The surface this binder covers on its target, the CUB domain of rat cubilin, is a largely greasy patch of phenylalanine, proline, leucine and isoleucine, edged by one basic and two acidic side chains. Cubilin is an endocytic receptor, best known for taking up vitamin B12 bound to intrinsic factor. All structures and binding verdicts below were computed from modelled interfaces; none was measured.

Target, cubilin CUB domain: CGGTLLGDEGIFTNPGFPDSYPNNTHCEWTIVAPSGRPVSVGFPFLSIDSSGGCDQNYLIVFNGPDANSPPFGPLCGINTGIAPFYASSNRVFIRFHAEYTTRLSGFEIMWSS

Starting binder, a 64-residue helical minibinder: GRPSFYEEYGDHLRRAVEILMRQGILDIQVAMRVLAREFPELDEEEIEMVAYMALKEYARRLAQ

The predicted pose of the binder on its target:
Amino acid sequence: CGGTLLGDEGIFTNPGFPDSYPNNTHCEWTIVAPSGRPVSVGFPFLSIDSSGGCDQNYLIVFNGPDANSPPFGPLCGINTGIAPFYASSNRVFIRFHAEYTTRLSGFEIMWSS
Amino acid sequence: GRPSFYEEYGDHLRRAVEILMRQGILDIQVAMRVLAREFPELDEEEIEMVAYMALKEYARRLAQ
Repeated sequence: CGGTLLGDEGIFTNPGFPDSYPNNTHCEWTIVAPSGRPVSVGFPFLSIDSSGGCDQNYLIVFNGPDANSPPFGPLCGINTGIAPFYASSNRVFIRFHAEYTTRLSGFEIMWSS
Repeated sequence: GRPSFYEEYGDHLRRAVEILMRQGILDIQVAMRVLAREFPELDEEEIEMVAYMALKEYARRLAQ
């Protein structure tokens, strides 16, 4: 899971969606939109186990090309109606880290520019 | 392993789509409230996923 996502819009999920992701899942995506087109990231579905807080399972969106960029998150728990994240540039880096899954954990993320 | 989402919730999903379409419900928060009443056996996580998947299917049918 993970990789570089090229273009002006797209959608991605956890592996197996709508089935849950495996234990010990780690995914990283780099979104690369056309130069000069800031990226918007939407969260139409986000359900990440938070029974132990957001230290064990989480999603982080970085405002830039890698993990040295300013972070937004960590995101975990049941989240409906989250407002989109508006990046400052055409590049966004997204990290998903999960030590444990639950039966209905998962996410669907969309982006546009 | 665990049964797939469709194996476990396929009937709920089909029924949920019918309920949402009949009532013209397109908002996730409204869908969750309505479906929670219709499926008292489902917990919050189950209702969230069923509602989301049902709205996706309803939207797909509207686009046809």

In the starting model, the binder's helix 3 did most of the work. Its Met49, Tyr52 and Met53 lay over target residues Phe17, Pro18, Pro44 and Phe45, while Lys56 formed a salt bridge with target Glu108. Phe5 and Tyr6 on helix 1 covered target Pro18. Nearby, Glu8 and Glu46 paired with target Arg103. At the other edge, Ile28, Gln29, Glu44 and Glu48 met target Ile78 and Thr80. This design was the first parent.

## Candidate 1: F5M and E44M

Phe5, on helix 1, rested against target Pro18, and its backbone hydrogen-bonded to target Asp19. Glu44, on helix 3, lay against target Ile78. With both mutations, the candidate was predicted to bind far more weakly, and the parent was kept. The model gave no reliable placement for either methionine, so no new contacts can be described. Losing the aromatic ring at position 5 may have hurt, but the two mutations were not separated.

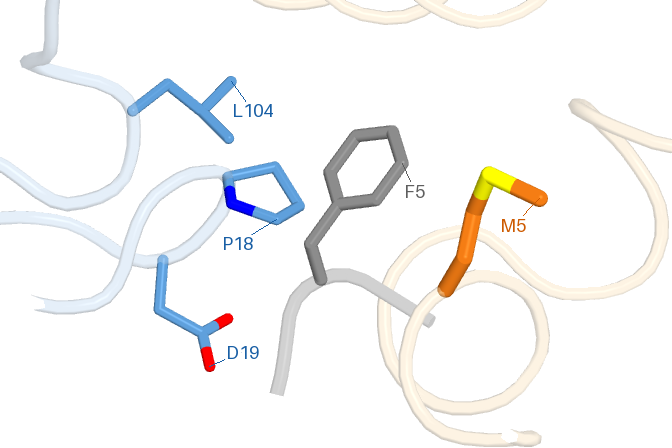
F5M on the binder, laid onto the earlier design's pose, with the old side chain in gray, the new one in orange and target Pro18, Asp19 and Leu104 in blue. Dashes in these pictures mark polar contacts in a single prediction; only those that persist from model to model count as bonds in the text.

## Candidate 2: R2T and Y9F

Arg2, in the N-terminal loop, lay against target Arg103. Tyr9, on helix 1, hydrogen-bonded to Arg103 and also touched target Leu104. The pair was expected to leave affinity essentially unchanged, so the parent stayed. Thr2 made only slight contact with Arg103, and Phe9 kept Leu104 but lost the hydrogen bond. Moving Arg2 away from another positive charge may have offset that loss.

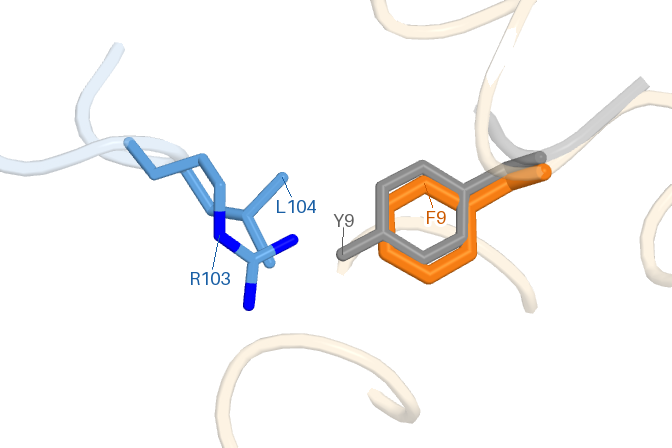
Y9F on the binder, beside target Arg103 and Leu104.

## Candidate 3: S4G and E45A

Ser4, in the loop, was only marginally in contact with target Asp19. Glu45, on helix 3, lay against target Leu104. The candidate came out level with the parent in the prediction and was not carried forward. Gly4 remained at the margin of Asp19, and Ala45 had little contact left with Leu104. An acid gains little from a greasy leucine, which may be why trimming it cost nothing.

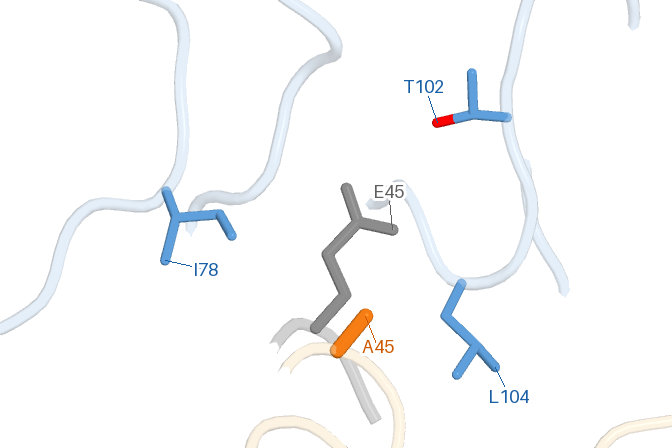
E45A on the binder, with target Ile78, Thr102 and Leu104.

## Candidate 4: Q29E and E48A

Gln29, on helix 2, hydrogen-bonded to target Thr80. Glu48, on helix 3, was packed among target Phe45, Ile78 and Thr80. Together the mutations were predicted to strengthen binding greatly, and this candidate became the new parent. Glu29 kept the Thr80 hydrogen bond, while Ala48 touched only Phe45. Phe5 and Met49 both gained contact with target Leu104, and Glu45 gained a hydrogen bond to target Thr102. Taking a charge out of a greasy pocket probably helped, though this candidate alone could not say which mutation mattered.

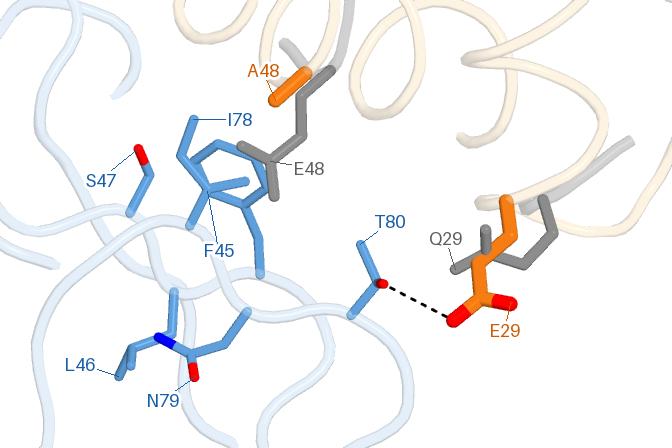
Q29E and E48A on the binder, with target Phe45, Leu46, Ser47, Ile78, Asn79 and Thr80.

## Candidate 5: F5L

In the new parent, Phe5 touched target Pro18 and Leu104 and kept its backbone hydrogen bond to target Asp19. Changing it to leucine was expected to reduce affinity severely, and the parent stood. Leu5 still met Pro18, but the contact with Leu104 and the backbone hydrogen bond were gone. Elsewhere, Met49 lost target Phe17 and Met32 gained Thr80. Leucine is greasy but smaller and has no ring, so it probably filled this spot less well.

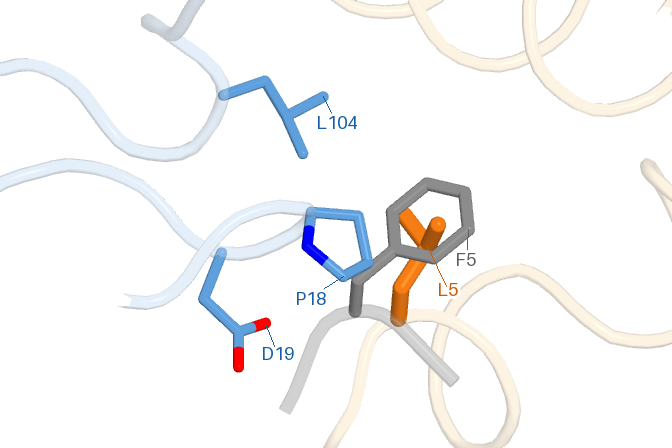
F5L on the binder, with target Pro18, Asp19 and Leu104.

## Candidate 6: K56R

Lys56, near the end of helix 3, formed a salt bridge with target Glu108. The arginine version was predicted to bind about as well as the parent, which was retained. Arg56 made the same salt bridge. Both side chains are long and positively charged, so the acid on the target was probably served equally well by either.

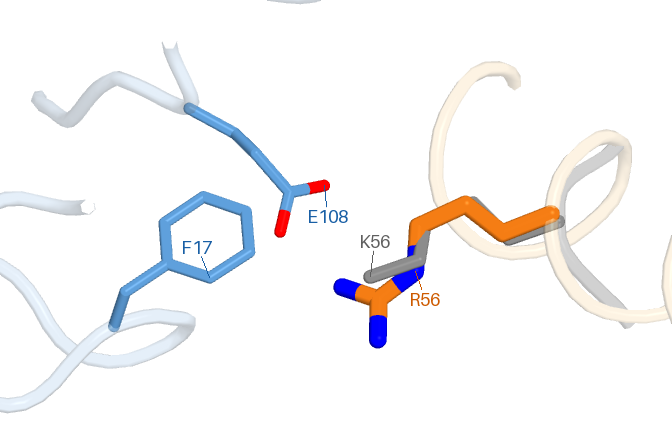
K56R on the binder, with target Phe17 and Glu108.

## Candidate 7: E46V

Glu46, on helix 3, formed a salt bridge with target Arg103 and also lay against target Leu104. With valine there, the candidate came out clearly ahead in the prediction and became the new parent. Val46 kept Leu104 and gave up Arg103, which Glu45 now met through a salt bridge of its own. Arg2 and Glu8 lost their contacts with Arg103, and Tyr9 lost Leu104. A greasy side chain probably suited Leu104 better than a charged one, while another acid covered the arginine.

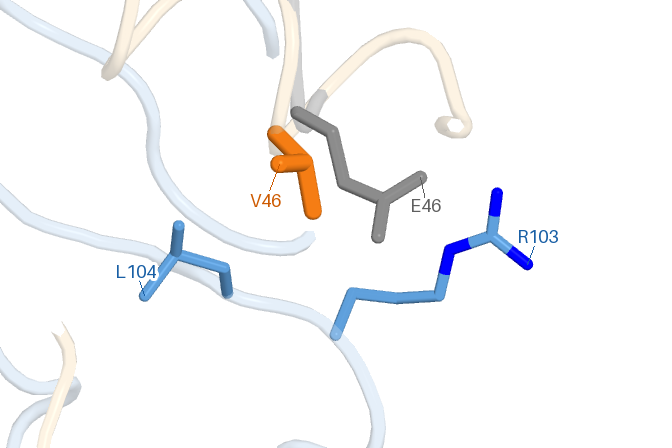
E46V on the binder, with target Arg103 and Leu104.

## Candidate 8: S4G and E45A

This pair had been tried on the first parent, but the surroundings had changed. Ser4 was still at the margin of target Asp19, whereas Glu45 now touched target Ile78 and Arg103 and formed a salt bridge with the arginine. Again no real change in affinity was expected, and the parent remained. Gly4 stayed marginal, and Ala45 kept contact with Arg103 but lost the salt bridge and Ile78. Asp43, which also paired with Arg103 in the parent, may have made the charge at position 45 dispensable.

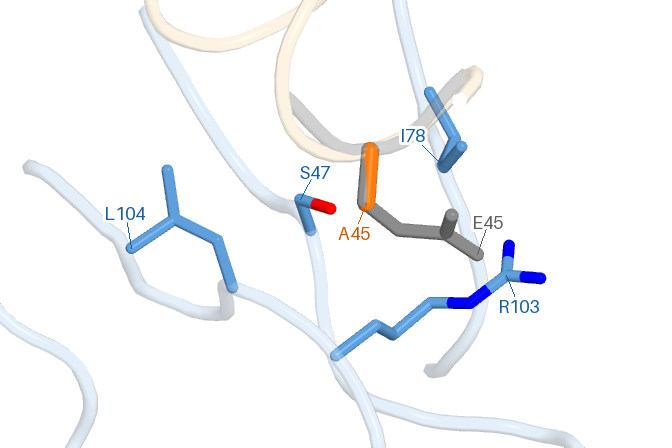
E45A on the binder, with target Ser47, Ile78, Arg103 and Leu104.

## Candidate 9: D43Q

Asp43, in the loop before helix 3, lay against target Arg103 and formed a salt bridge with it. The glutamine version was predicted to weaken binding, so the parent was kept. Gln43 held no lasting contact with the target. Glu45 also let go of Arg103 and Ile78, while Glu8 took up a salt bridge with Arg103 and Tyr9 regained Leu104. Glutamine is similar in polarity but carries no charge to offer the arginine, a likely reason for the loss.

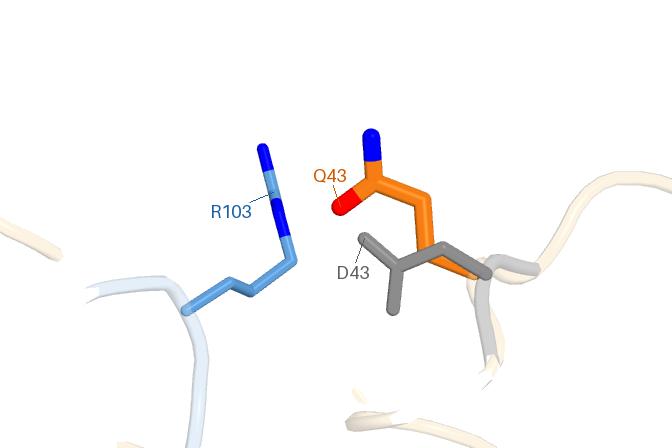
D43Q on the binder, with target Arg103.

## Candidate 10: F5L and E45N

Phe5 again touched target Pro18 and Leu104, with its backbone hydrogen-bonded to target Asp19, and Glu45 held target Arg103 and Ile78. The double mutant fell far behind in the prediction and was dropped. Leu5 kept all of Phe5's listed contacts this time, and Asn45 hydrogen-bonded to the backbone of Arg103. Glu8 and Tyr9 regained Arg103 and Leu104, and Ala48 reached Ile78. The contacts therefore do not explain the drop; the missing ring at position 5 may have contributed, as in F5L alone.

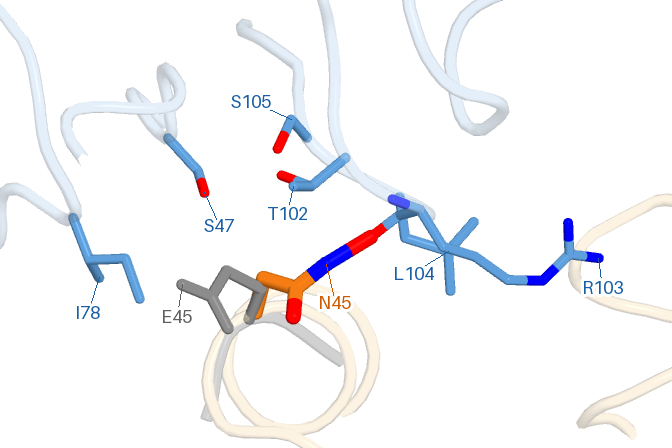
E45N on the binder, with target Ser47, Ile78, Thr102, Arg103, Leu104 and Ser105.

## Candidate 11: E45D

Glu45 formed its salt bridge with target Arg103 and lay against target Ile78. Shortening it to aspartate was expected to make no appreciable difference to affinity, and the parent stood. Asp45 kept the salt bridge, exchanged Ile78 for target Leu104 and hydrogen-bonded to the Leu104 backbone. The negative charge was preserved, which probably accounts for the even result.

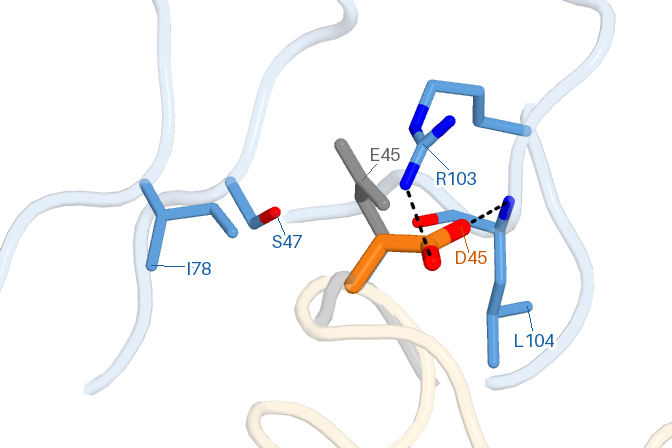
E45D on the binder, with target Ser47, Ile78, Arg103 and Leu104.

## Candidate 12: E45Q

The same glutamate, with its salt bridge to target Arg103, was next changed to glutamine. This single mutation was predicted to weaken binding greatly, and the parent stayed. Gln45 hydrogen-bonded to target Thr102 and Ser105, Glu8 paired with Arg103, and Tyr9 touched Leu104. On contacts alone, so large a drop is hard to explain. One possibility is that an uncharged polar side chain paid the cost of leaving water without a charge pair in return, a cost alanine would avoid.

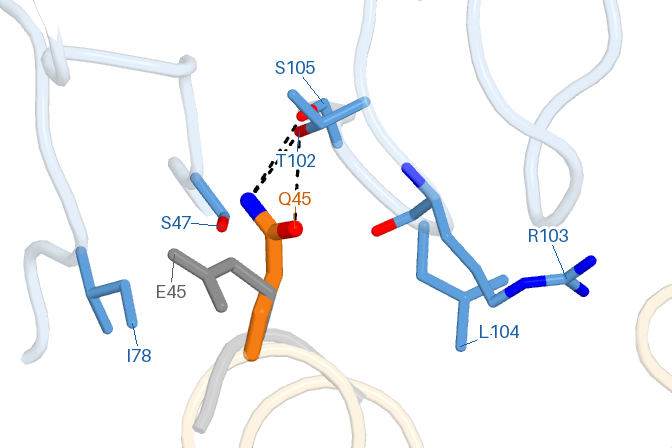
E45Q on the binder, with target Ser47, Ile78, Thr102, Arg103, Leu104 and Ser105.

## Candidate 13: E44W

Glu44, at the start of helix 3, lay against target Ile78. Replacing it with tryptophan was expected to reduce affinity, and the parent was retained. Trp44 still touched Ile78, but Glu45 lost its salt bridge with target Arg103. The large ring brought no additional target contact, so its bulk may have been more burden than benefit.

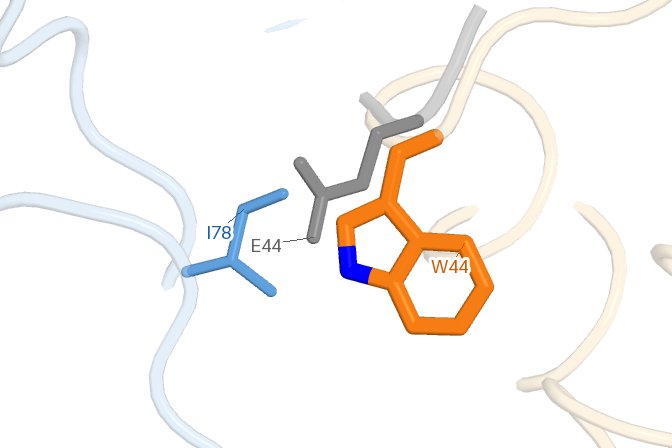
E44W on the binder, with target Ile78.

## Candidate 14: Y52K and M53W

Tyr52, on helix 3, touched target Phe17, Pro44, Phe45 and Glu108 and hydrogen-bonded to Glu108. Met53 beside it covered target Phe17 and Pro18. The double mutant came out far behind in the prediction, leaving the parent in place. Neither new side chain could be placed with confidence. Lysine is a poor stand-in for an aromatic ring among phenylalanines and proline, which may be part of the reason, but the share of each mutation is unknown.

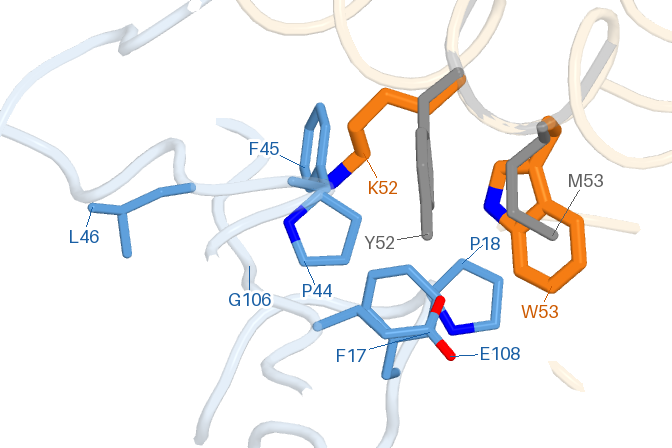
Y52K and M53W on the binder, laid onto the earlier design's pose, with target Phe17, Pro18, Pro44, Phe45, Leu46, Gly106 and Glu108.

## Candidate 15: E29H and E45W

Glu29 hydrogen-bonded to target Thr80 and lay against it, and Glu45 held target Arg103 and Ile78. Binding was predicted to be much the same as the parent's, so nothing was carried forward. His29 kept both Thr80 contacts. Trp45 spread over target Ile48, Asp49, Gly77, Ile78 and Arg103, and Tyr9 regained Leu104. The broad aromatic surface may have made up for the lost charge pair.

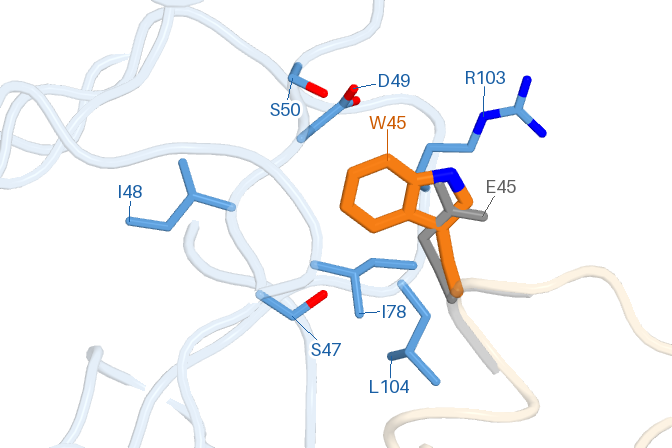
E45W on the binder, with target Ser47, Ile48, Asp49, Ser50, Ile78, Arg103 and Leu104.

## Candidate 16: E29M and E44D

Glu29 made its hydrogen bond to target Thr80, and Glu44 lay against target Ile78. The pair was expected to reduce affinity drastically, and the parent stood. Met29 and Asp44 were left with only slight contact to Thr80 and Ile78. Glu45 lost its salt bridge with Arg103 and sat near target Asp49, a like charge. Methionine's side chain could not replace the hydrogen bond to Thr80, a plausible part of the loss.

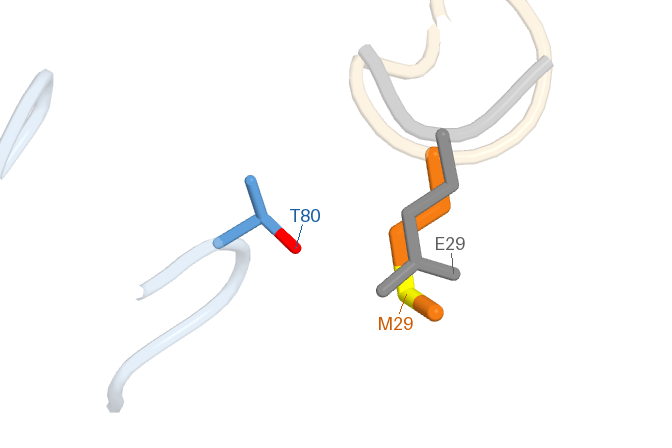
E29M on the binder, with target Thr80.

## Candidate 17: A48E

Ala48, on helix 3, touched target Phe45. This mutation put back the glutamate of the starting design, by itself. The candidate was predicted to bind far more weakly than the parent, which was kept. Glu48 lay against Phe45 and target Ile78, while Glu45 gave up Ile78 and Arg103 for a hydrogen bond to Thr102. Glu8 and Tyr9 regained Arg103 and Leu104. A charge pressed against two greasy residues, with no partner, is the likely problem.

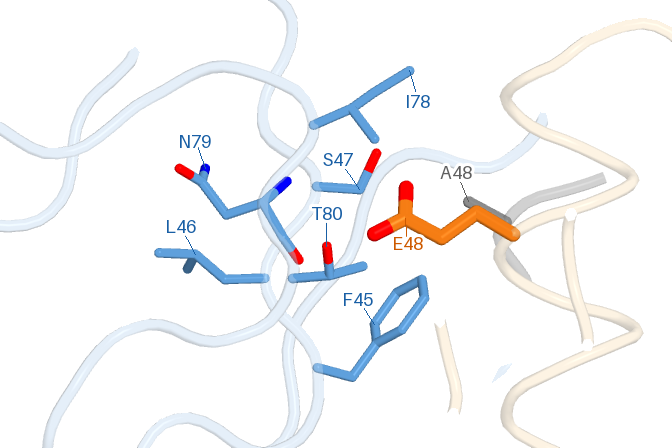
A48E on the binder, with target Phe45, Leu46, Ser47, Ile78, Asn79 and Thr80.

## Candidate 18: E44D

Glu44 lay against target Ile78, and here its change to aspartate was tested alone. Affinity was expected to hold steady, and the parent remained. Asp44 had only slight contact with Ile78. Contact between an acid and a greasy isoleucine was probably worth little. The result also suggests that E29M, rather than E44D, accounted for most of candidate 16's drop.

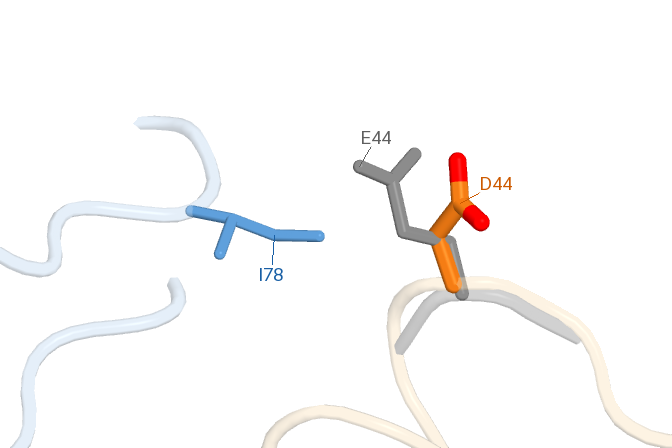
E44D on the binder, with target Ile78.

## The final design

The best design overall was candidate 7, which carried Q29E, E48A and E46V and was predicted to bind far more strongly than the start.

Final binder: GRPSFYEEYGDHLRRAVEILMRQGILDIEVAMRVLAREFPELDEEVIAMVAYMALKEYARRLAQ

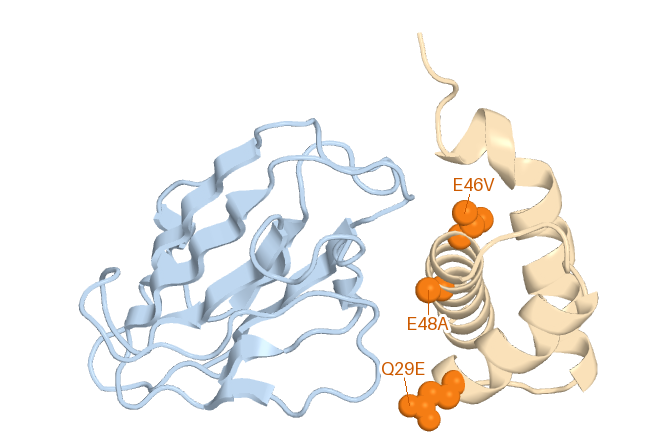
The whole final complex, with the target in pale blue, the binder in pale orange and the side chains that differ from the start as orange spheres.

## What this target wants from a binder

The predictions favored a greasy core with charges kept to its rim. Against target Phe17, Pro18, Phe45 and Leu104, the final model used Phe5, Val46, Ala48, Met49, Tyr52 and Met53. Position 5 favored an aromatic ring: leucine alone fell far behind, even though it is greasy too. Position 48 favored a small, uncharged side chain, since restoring glutamate alone undid much of the predicted gain. Valine suited position 46, beside Leu104. Tyr52 and Met53 are best left alone, although they were only changed together.

At the rim, position 56 favored a positive charge facing target Glu108, with lysine and arginine equivalent. Position 43 favored an acid facing target Arg103. Position 29 favored a side chain that can hydrogen-bond to target Thr80; methionine, tested only alongside E44D, looked poor.

Position 45 was tolerant but not indifferent. Glutamate, aspartate and alanine were predicted to perform alike, as was tryptophan when paired with E29H, whereas glutamine was much worse for reasons the contacts leave open. Position 44 accepted either acid but not tryptophan. The main things to avoid were an unpaired charge against the greasy patch, the loss of the ring at position 5, and the loss of the acid at position 43.